# Side-chain swaps in a minibinder for Nup98-Nup96

The target is the Peptidase S59 domain of rat nuclear pore complex protein Nup98-Nup96.

Target sequence: KVGYYTIPSMDDLAKITNEKGECIVSDFTIGRKGYGSIYFEGDVNLTNLNLDDIVHIRRKEVIVYVDDNQKPPVGEGLNRKAEVTLDGVWPTDKTSRCLIKSPDRLADINYEGRLEAVSRKQGAQFKEYRPETGSWVFKVSHF

Starting binder: MAEKTENEIIIYDDDGFTLRFVRKNGRFVLDPSTANFPVYREEDDEFIFIVVRDGGRIKLYILN

In silico complex, binder last:
């Protein structure tokens, strides 16, 4: 899919795949340039997973397993602990209708703290806010 | 796309669901009949943050 990438790359993943078609990779990332990414710490079993069908990253949105009936048990495949990054998360100035991207203005309104509060409200662990790319980073236990 | 008035918020999701919030006791409260999945809300003096956890989906809406 256009703009999607993996770390290790898809070419590198093919080299890791054994003769039986098994693919276990450490510290796997799948992302979409300009929208976000999902990082999976530790060993991840990618064997027989169709990443294009499973992972969708859109503006302020990630989907891992579109159909709950096809989602594996927690801890298997990509239904596990993950660190989600959503890019382009900037507030709108109500008066100007422009995005507020200045790090100084974002600090003045404590936007990071507000994103931390919403992370906590949904039961996620806030990690970081990067004003330069509007990147909200939080950890979830599963999808 | 979202519509916000003093007492009501309606979110029209591109994937076809609609969420409705009604103000009760000074805070917006989700109309539970509009969602059969978790919806989280954090409201302060400038912003309303809404996070939808619909199965494997995580989606953020920000309203002023």
């Amino acid at each position: 899919k256009v703009g999607y990438y993996t770390i290790p790359s898809m070419d590198d993943l093919a080299k890791i795949t054994n003769e039986k078609g098994e693919c276990i990779v450490s510290d796997f990332t799948i992302g979409r340039k300009g929208y976000g990414s999902i990082y999976f710490e530790g060993d991840v079993n990618l064997t027989n997973l169709n990443l294009d069908d499973i992972v969708h990253i859109r503006r302020k949105e990630v989907i891992v397993y579109v159909d709950d009936n096809q989602k594996p048990p927690v801890g298997e495949g990509l239904n596990r602990k993950a660190e989600v990054t959503l890019d382009g998360v900037w507030p709108t100035d109500k008066t100007s209708r422009c995005l507020i991207k200045s790090p100084d203005r974002l600090a003045d309104i404590n936007y990071e703290g507000r994103l931390e509060a919403v992370s906590r409200k949904q039961g996620a662990q806030f990690k970081e806010y990067r004003p330069e790319t509007g990147s909200w980073v939080f950890k979830v236990s599963h999808f | 796309m979202a519509e916000k008035t003093e007492n009501e918020i309606i979110i029209y999701d591109d994937d076809g669901f609609t969420l409705r919030f009604v103000r009760k006791n000074g805070r917006f409260v989700l109309d539970p009949s509009t969602a059969n999945f978790p919806v989280y809300r954090e409201e302060d003096d400038e912003f309303i943050f809404i996070v939808v956890r619909d199965g494997g989906r995580i989606k953020l809406y920000i309203l002023n």

All structures and outcomes here are computed predictions, untested by experiment.

## Trial 1: T34S+Y40F+K59R

In the starting binder, T34 has no steady target contact, Y40 rests against target K121 and Q122, and K59 forms a salt bridge with target E61. What does T34S+Y40F+K59R do?

Result: It ranks lower, so the start remains the working design. F40 keeps the same partners, while binder R59 trades the salt bridge for hydrogen bonds to the target backbone. Binder D15 also loses its salt bridge to target R58. No single swap can be blamed.

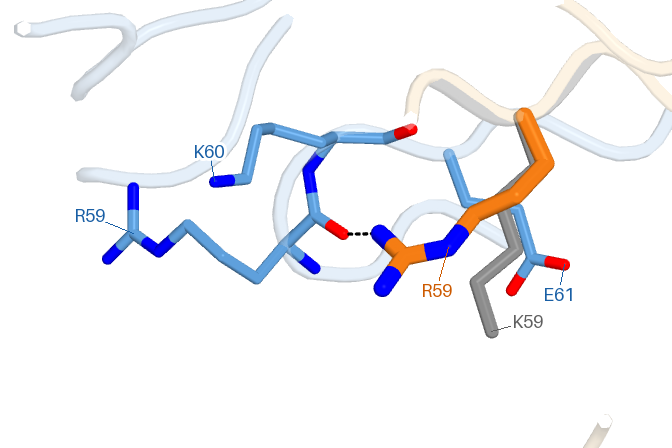
K59R beside target R59, K60 and E61, with the old side chain gray, the new one orange and target residues blue. Only one of the repeated predictions is pictured each time, with dashes for its possible hydrogen bonds; the discussion ignores those that don't recur across predictions.

## Trial 2: I58F

Binder I58 pairs its backbone with target V62 and nestles against V62, F138 and F143. How does I58F fare?

Result: The ranking hardly moves, and the swap is not kept. F58 preserves the backbone pairing and meets target Q122, F138 and V140, suggesting that this largely nonpolar patch accepts different hydrophobic shapes.

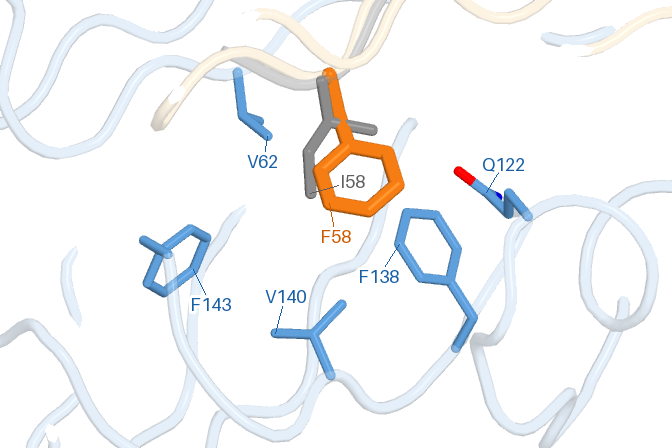
I58F among target V62, Q122, F138, V140 and F143.

## Trial 3: Y40E+E46Y+G56V

Binder Y40 touches target K121 and Q122, E46 pairs with the charge of target R114, and G56 makes a backbone hydrogen bond with target V64. What follows from Y40E+E46Y+G56V?

Result: The design ranks far lower and is dropped. Its placement is too uncertain to read contacts from. Losing the ring at 40 or the flexible glycine at 56 could matter, but neither is isolated.

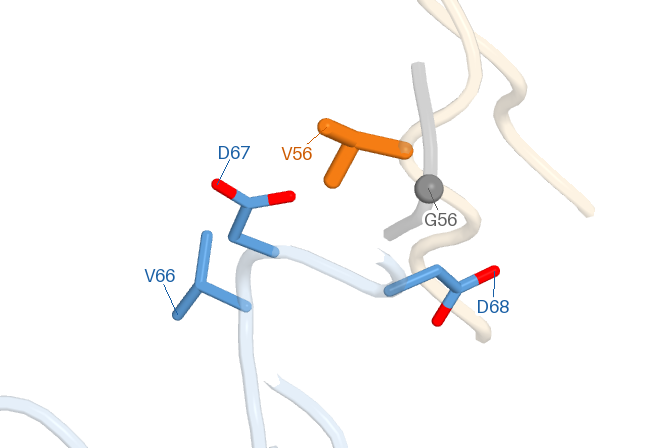
G56V near target V66, D67 and D68, with the old binder laid onto the new pose.

## Trial 4: F37Y+R57S+I58F

Binder F37 has no stable target partner, R57 touches target I63 and forms a salt bridge with E61, and binder I58 occupies the nonpolar patch. What about F37Y+R57S+I58F?

Result: The modelled interaction gets much weaker, and the swaps are discarded. S57 retains only target I63, and binder D15 parts from target R58. Since I58F alone is neutral, the cost probably comes from the other swaps or the combination.

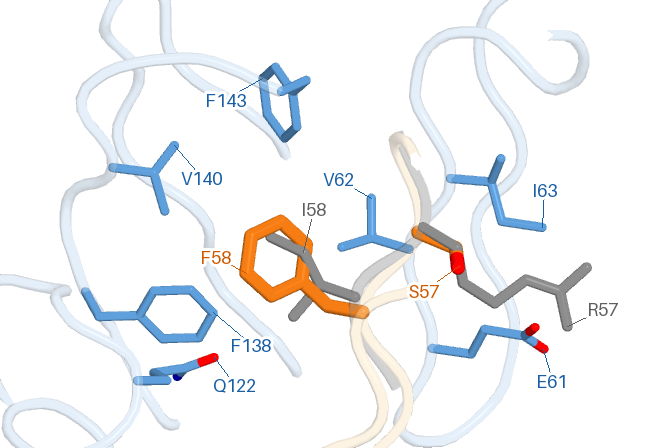
I58F and R57S with target E61, V62, I63, Q122, V140 and F143.

## Trial 5: I62Q

Binder I62, on the strand that pairs with the target, only grazes target V89 and Y111. What happens with I62Q?

Result: This ranks lower, so isoleucine stays. Q62 gains a hydrogen bond to target Y111, but binder D44, D45 and E46 lose contacts with target R114. The new bond may not repay the cost of putting a polar group in nonpolar surroundings.

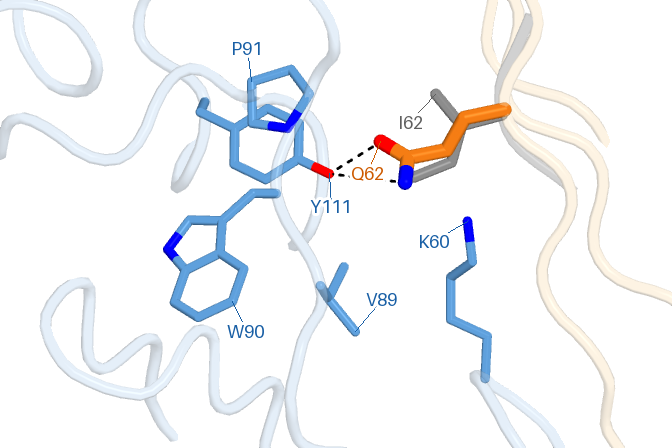
I62Q near target V89, W90, P91 and Y111.

## Trial 6: Y40E+F49I+G56Y

Binder F49 lies against Y111, R114, L115 and V118 on a target helix. Binder Y40 meets target K121 and Q122, and G56 bonds to the target backbone at V64. Where does Y40E+F49I+G56Y land?

Result: Far lower in the ranking, with no reliable placement, so it is set aside. As in trial 3, Y40E accompanies a bulkier residue at 56, making both suspects, though losing the F49 ring could also contribute.

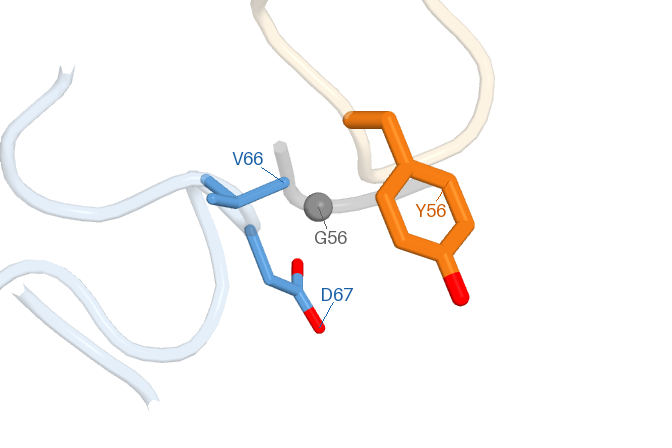
G56Y near target V66 and D67, with the old binder superimposed on the new pose.

## Trial 7: I58H

Binder I58 sits among target V62, F138 and F143. How does the patch respond to I58H?

Result: The modelled interaction gets weaker, and I58 stays. H58 keeps the backbone pairing and hydrogen-bonds to target Q122, while binder D45 loses its salt bridge to target R114. Because phenylalanine is tolerated, polarity is a likelier problem than ring shape.

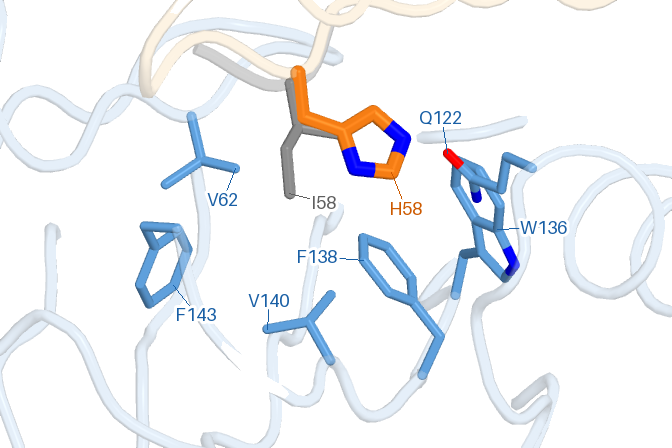
I58H with target V62, Q122, F138 and F143.

## Trial 8: R57V

Binder R57 touches target I63 and pairs with E61, but also lies near the target's positive R58. What does R57V change?

Result: The rank is about the same, and arginine is retained. V57 touches only target I63. Relief from repulsion, or valine's preference for strands, may offset the missing salt bridge, whose loss alone therefore seems unlikely to explain trial 4.

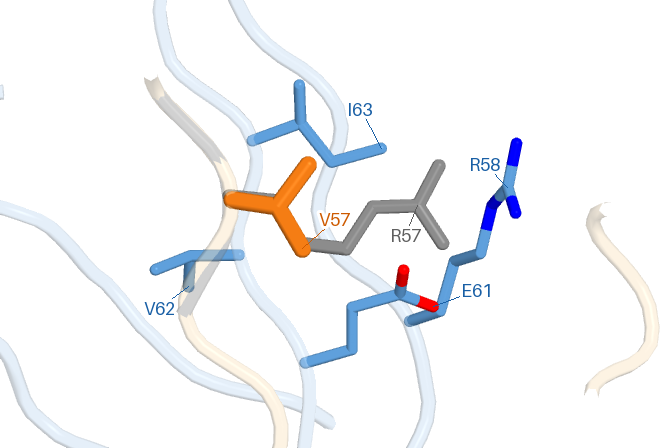
R57V beside target R58, E61, V62 and I63.

## Trial 9: V51L

Binder V51 reaches from its strand to target Q122. What comes of lengthening it with V51L?

Result: The design ranks lower, leaving valine in place. L51 additionally reaches target V118 and W136, but binder F49 loses target L115, and binder D44 and D45 lose contacts with target R114. The extra bulk may nudge its neighbours off the helix.

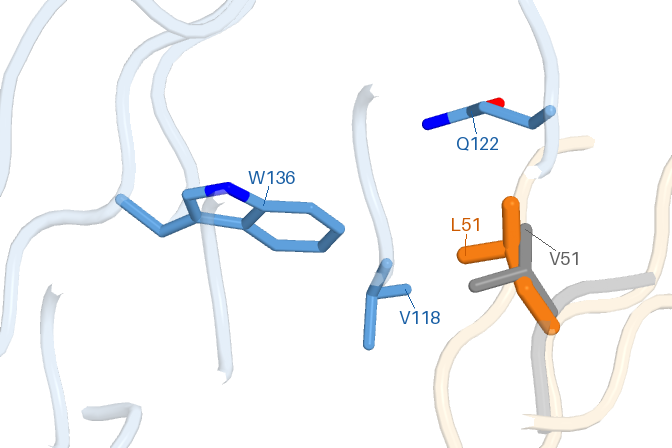
V51L with target V118, Q122 and W136.

## Trial 10: G55S

Binder G55 sits in a loop, just brushing target D68, K71 and F143. What is the effect of G55S?

Result: The modelled interaction gets slightly stronger, and G55S joins the working design. S55 hydrogen-bonds to target D68 and K71, so a small polar side chain seems to suit this charged edge.

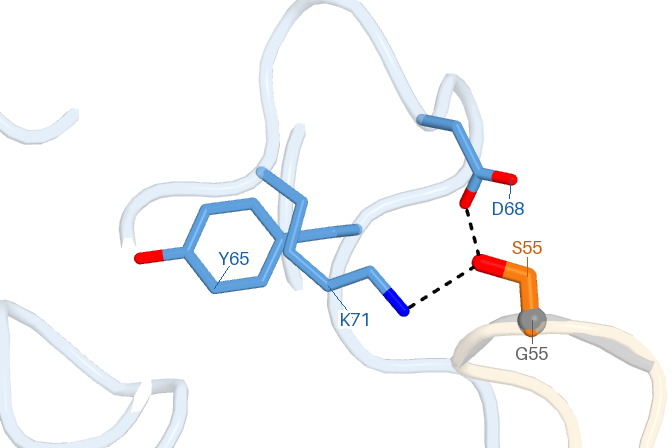
G55S beside target Y65, D68 and K71.

## Trial 11: R41E

Binder R41, on a strand, makes only marginal contact with target K121. How does the charge reversal R41E play out?

Result: It ranks higher and is carried forward. E41 also scarcely reaches K121, so direct contacts do not explain the gain. Removing a positive charge near the lysine is a plausible reason.

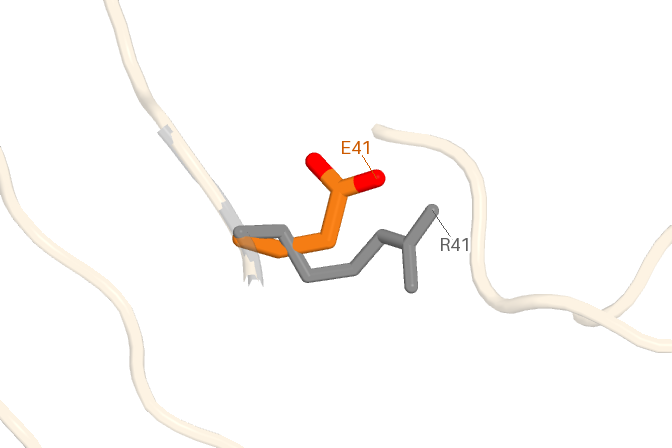
R41E, with no target residue close enough to draw.

## Trial 12: N7D

Binder N7 lies in a loop without lasting target contact. Does N7D matter?

Result: The ranking stays about level, and the swap is left out. D7 finds no steady partner either. Binder K59 loses its salt bridge to target E61, apparently at little cost.

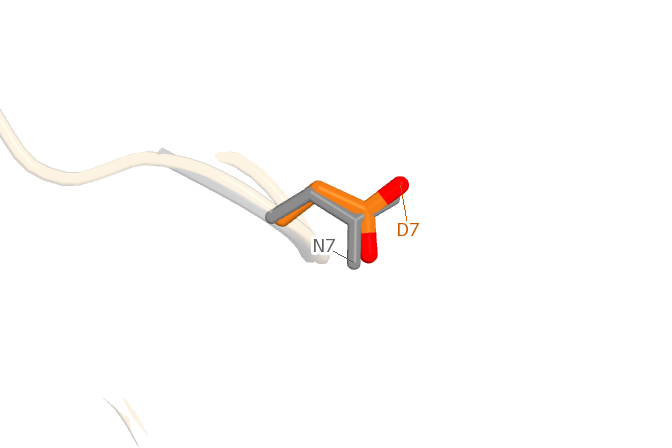
N7D, with no target residue near enough to show.

## Trial 13: K59I

Binder K59 lies against target E61 and pairs with its charge. What does K59I bring?

Result: The modelled interaction is essentially unchanged, so lysine stays. I59 still touches E61, and binder L60 gains target V89. The salt bridges from binder 59 and D15 both vanish, suggesting that they are dispensable and do not by themselves explain trial 1.

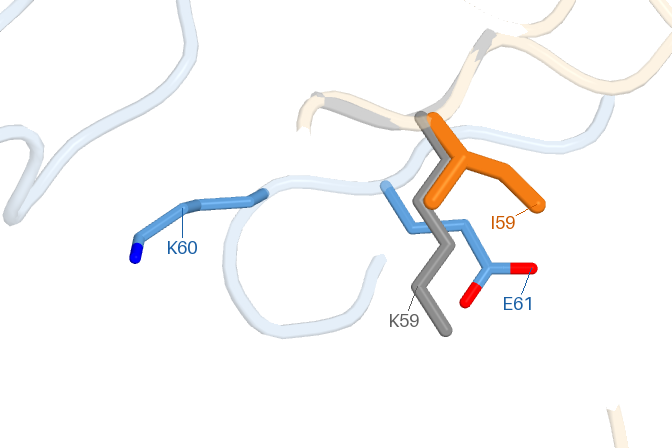
K59I beside target K60 and E61.

## Trial 14: T5S+E41L+E42L

Binder T5 has no steady target partner, E41 skims target K121, and E42 rests on target A117 and V118. How does T5S+E41L+E42L compare?

Result: The modelled interaction gets stronger, and all three swaps enter the working design. Their partners are unchanged, while binder F47 gains target Y111. Leucine at 42 plausibly suits the nonpolar A117 and V118 better than glutamate, and L41 still avoids a positive charge, but no swap is isolated.

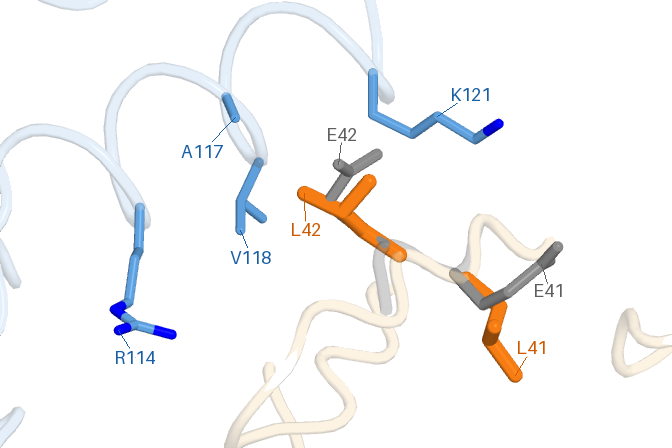
E42L and E41L with target R114, A117, V118 and K121.

## The final design: T5S+R41L+E42L+G55S

This design is the best overall, ranking far higher than the start, with a confidently predicted interface.

Final binder: MAEKSENEIIIYDDDGFTLRFVRKNGRFVLDPSTANFPVYLLEDDEFIFIVVRDSGRIKLYILN

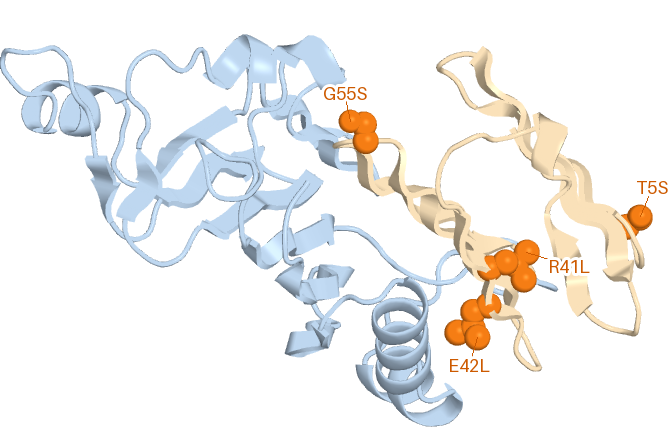
The final complex, with the target pale blue, the binder pale orange and side chains that differ from the start as orange spheres.

## What does this target want from a binder?

The predictions favor backbone pairing of binder G56, I58 and L60 with target V64, V62 and K60. Position 58 suits a hydrophobic side chain, either isoleucine or phenylalanine. Binder Y40, L42, F47, F49 and a compact V51 offer aromatic and aliphatic surfaces to the target's helical stretch from I109 to Q122.

Around this core, they favor a small hydrogen-bonding residue at binder 55 and glutamate or leucine over arginine at 41. Acidic binder D44 and D45 pair with target R114, and several lower-ranking designs lose the D45 bridge. Binder 57 and 59 can each give up their charge, for valine and isoleucine respectively.

The predictions argue against histidine at binder 58, glutamine at 62 and leucine at 51, even though each adds contacts. Y40E together with a bulky residue at 56 also looks risky, although that pairing appears only alongside other swaps.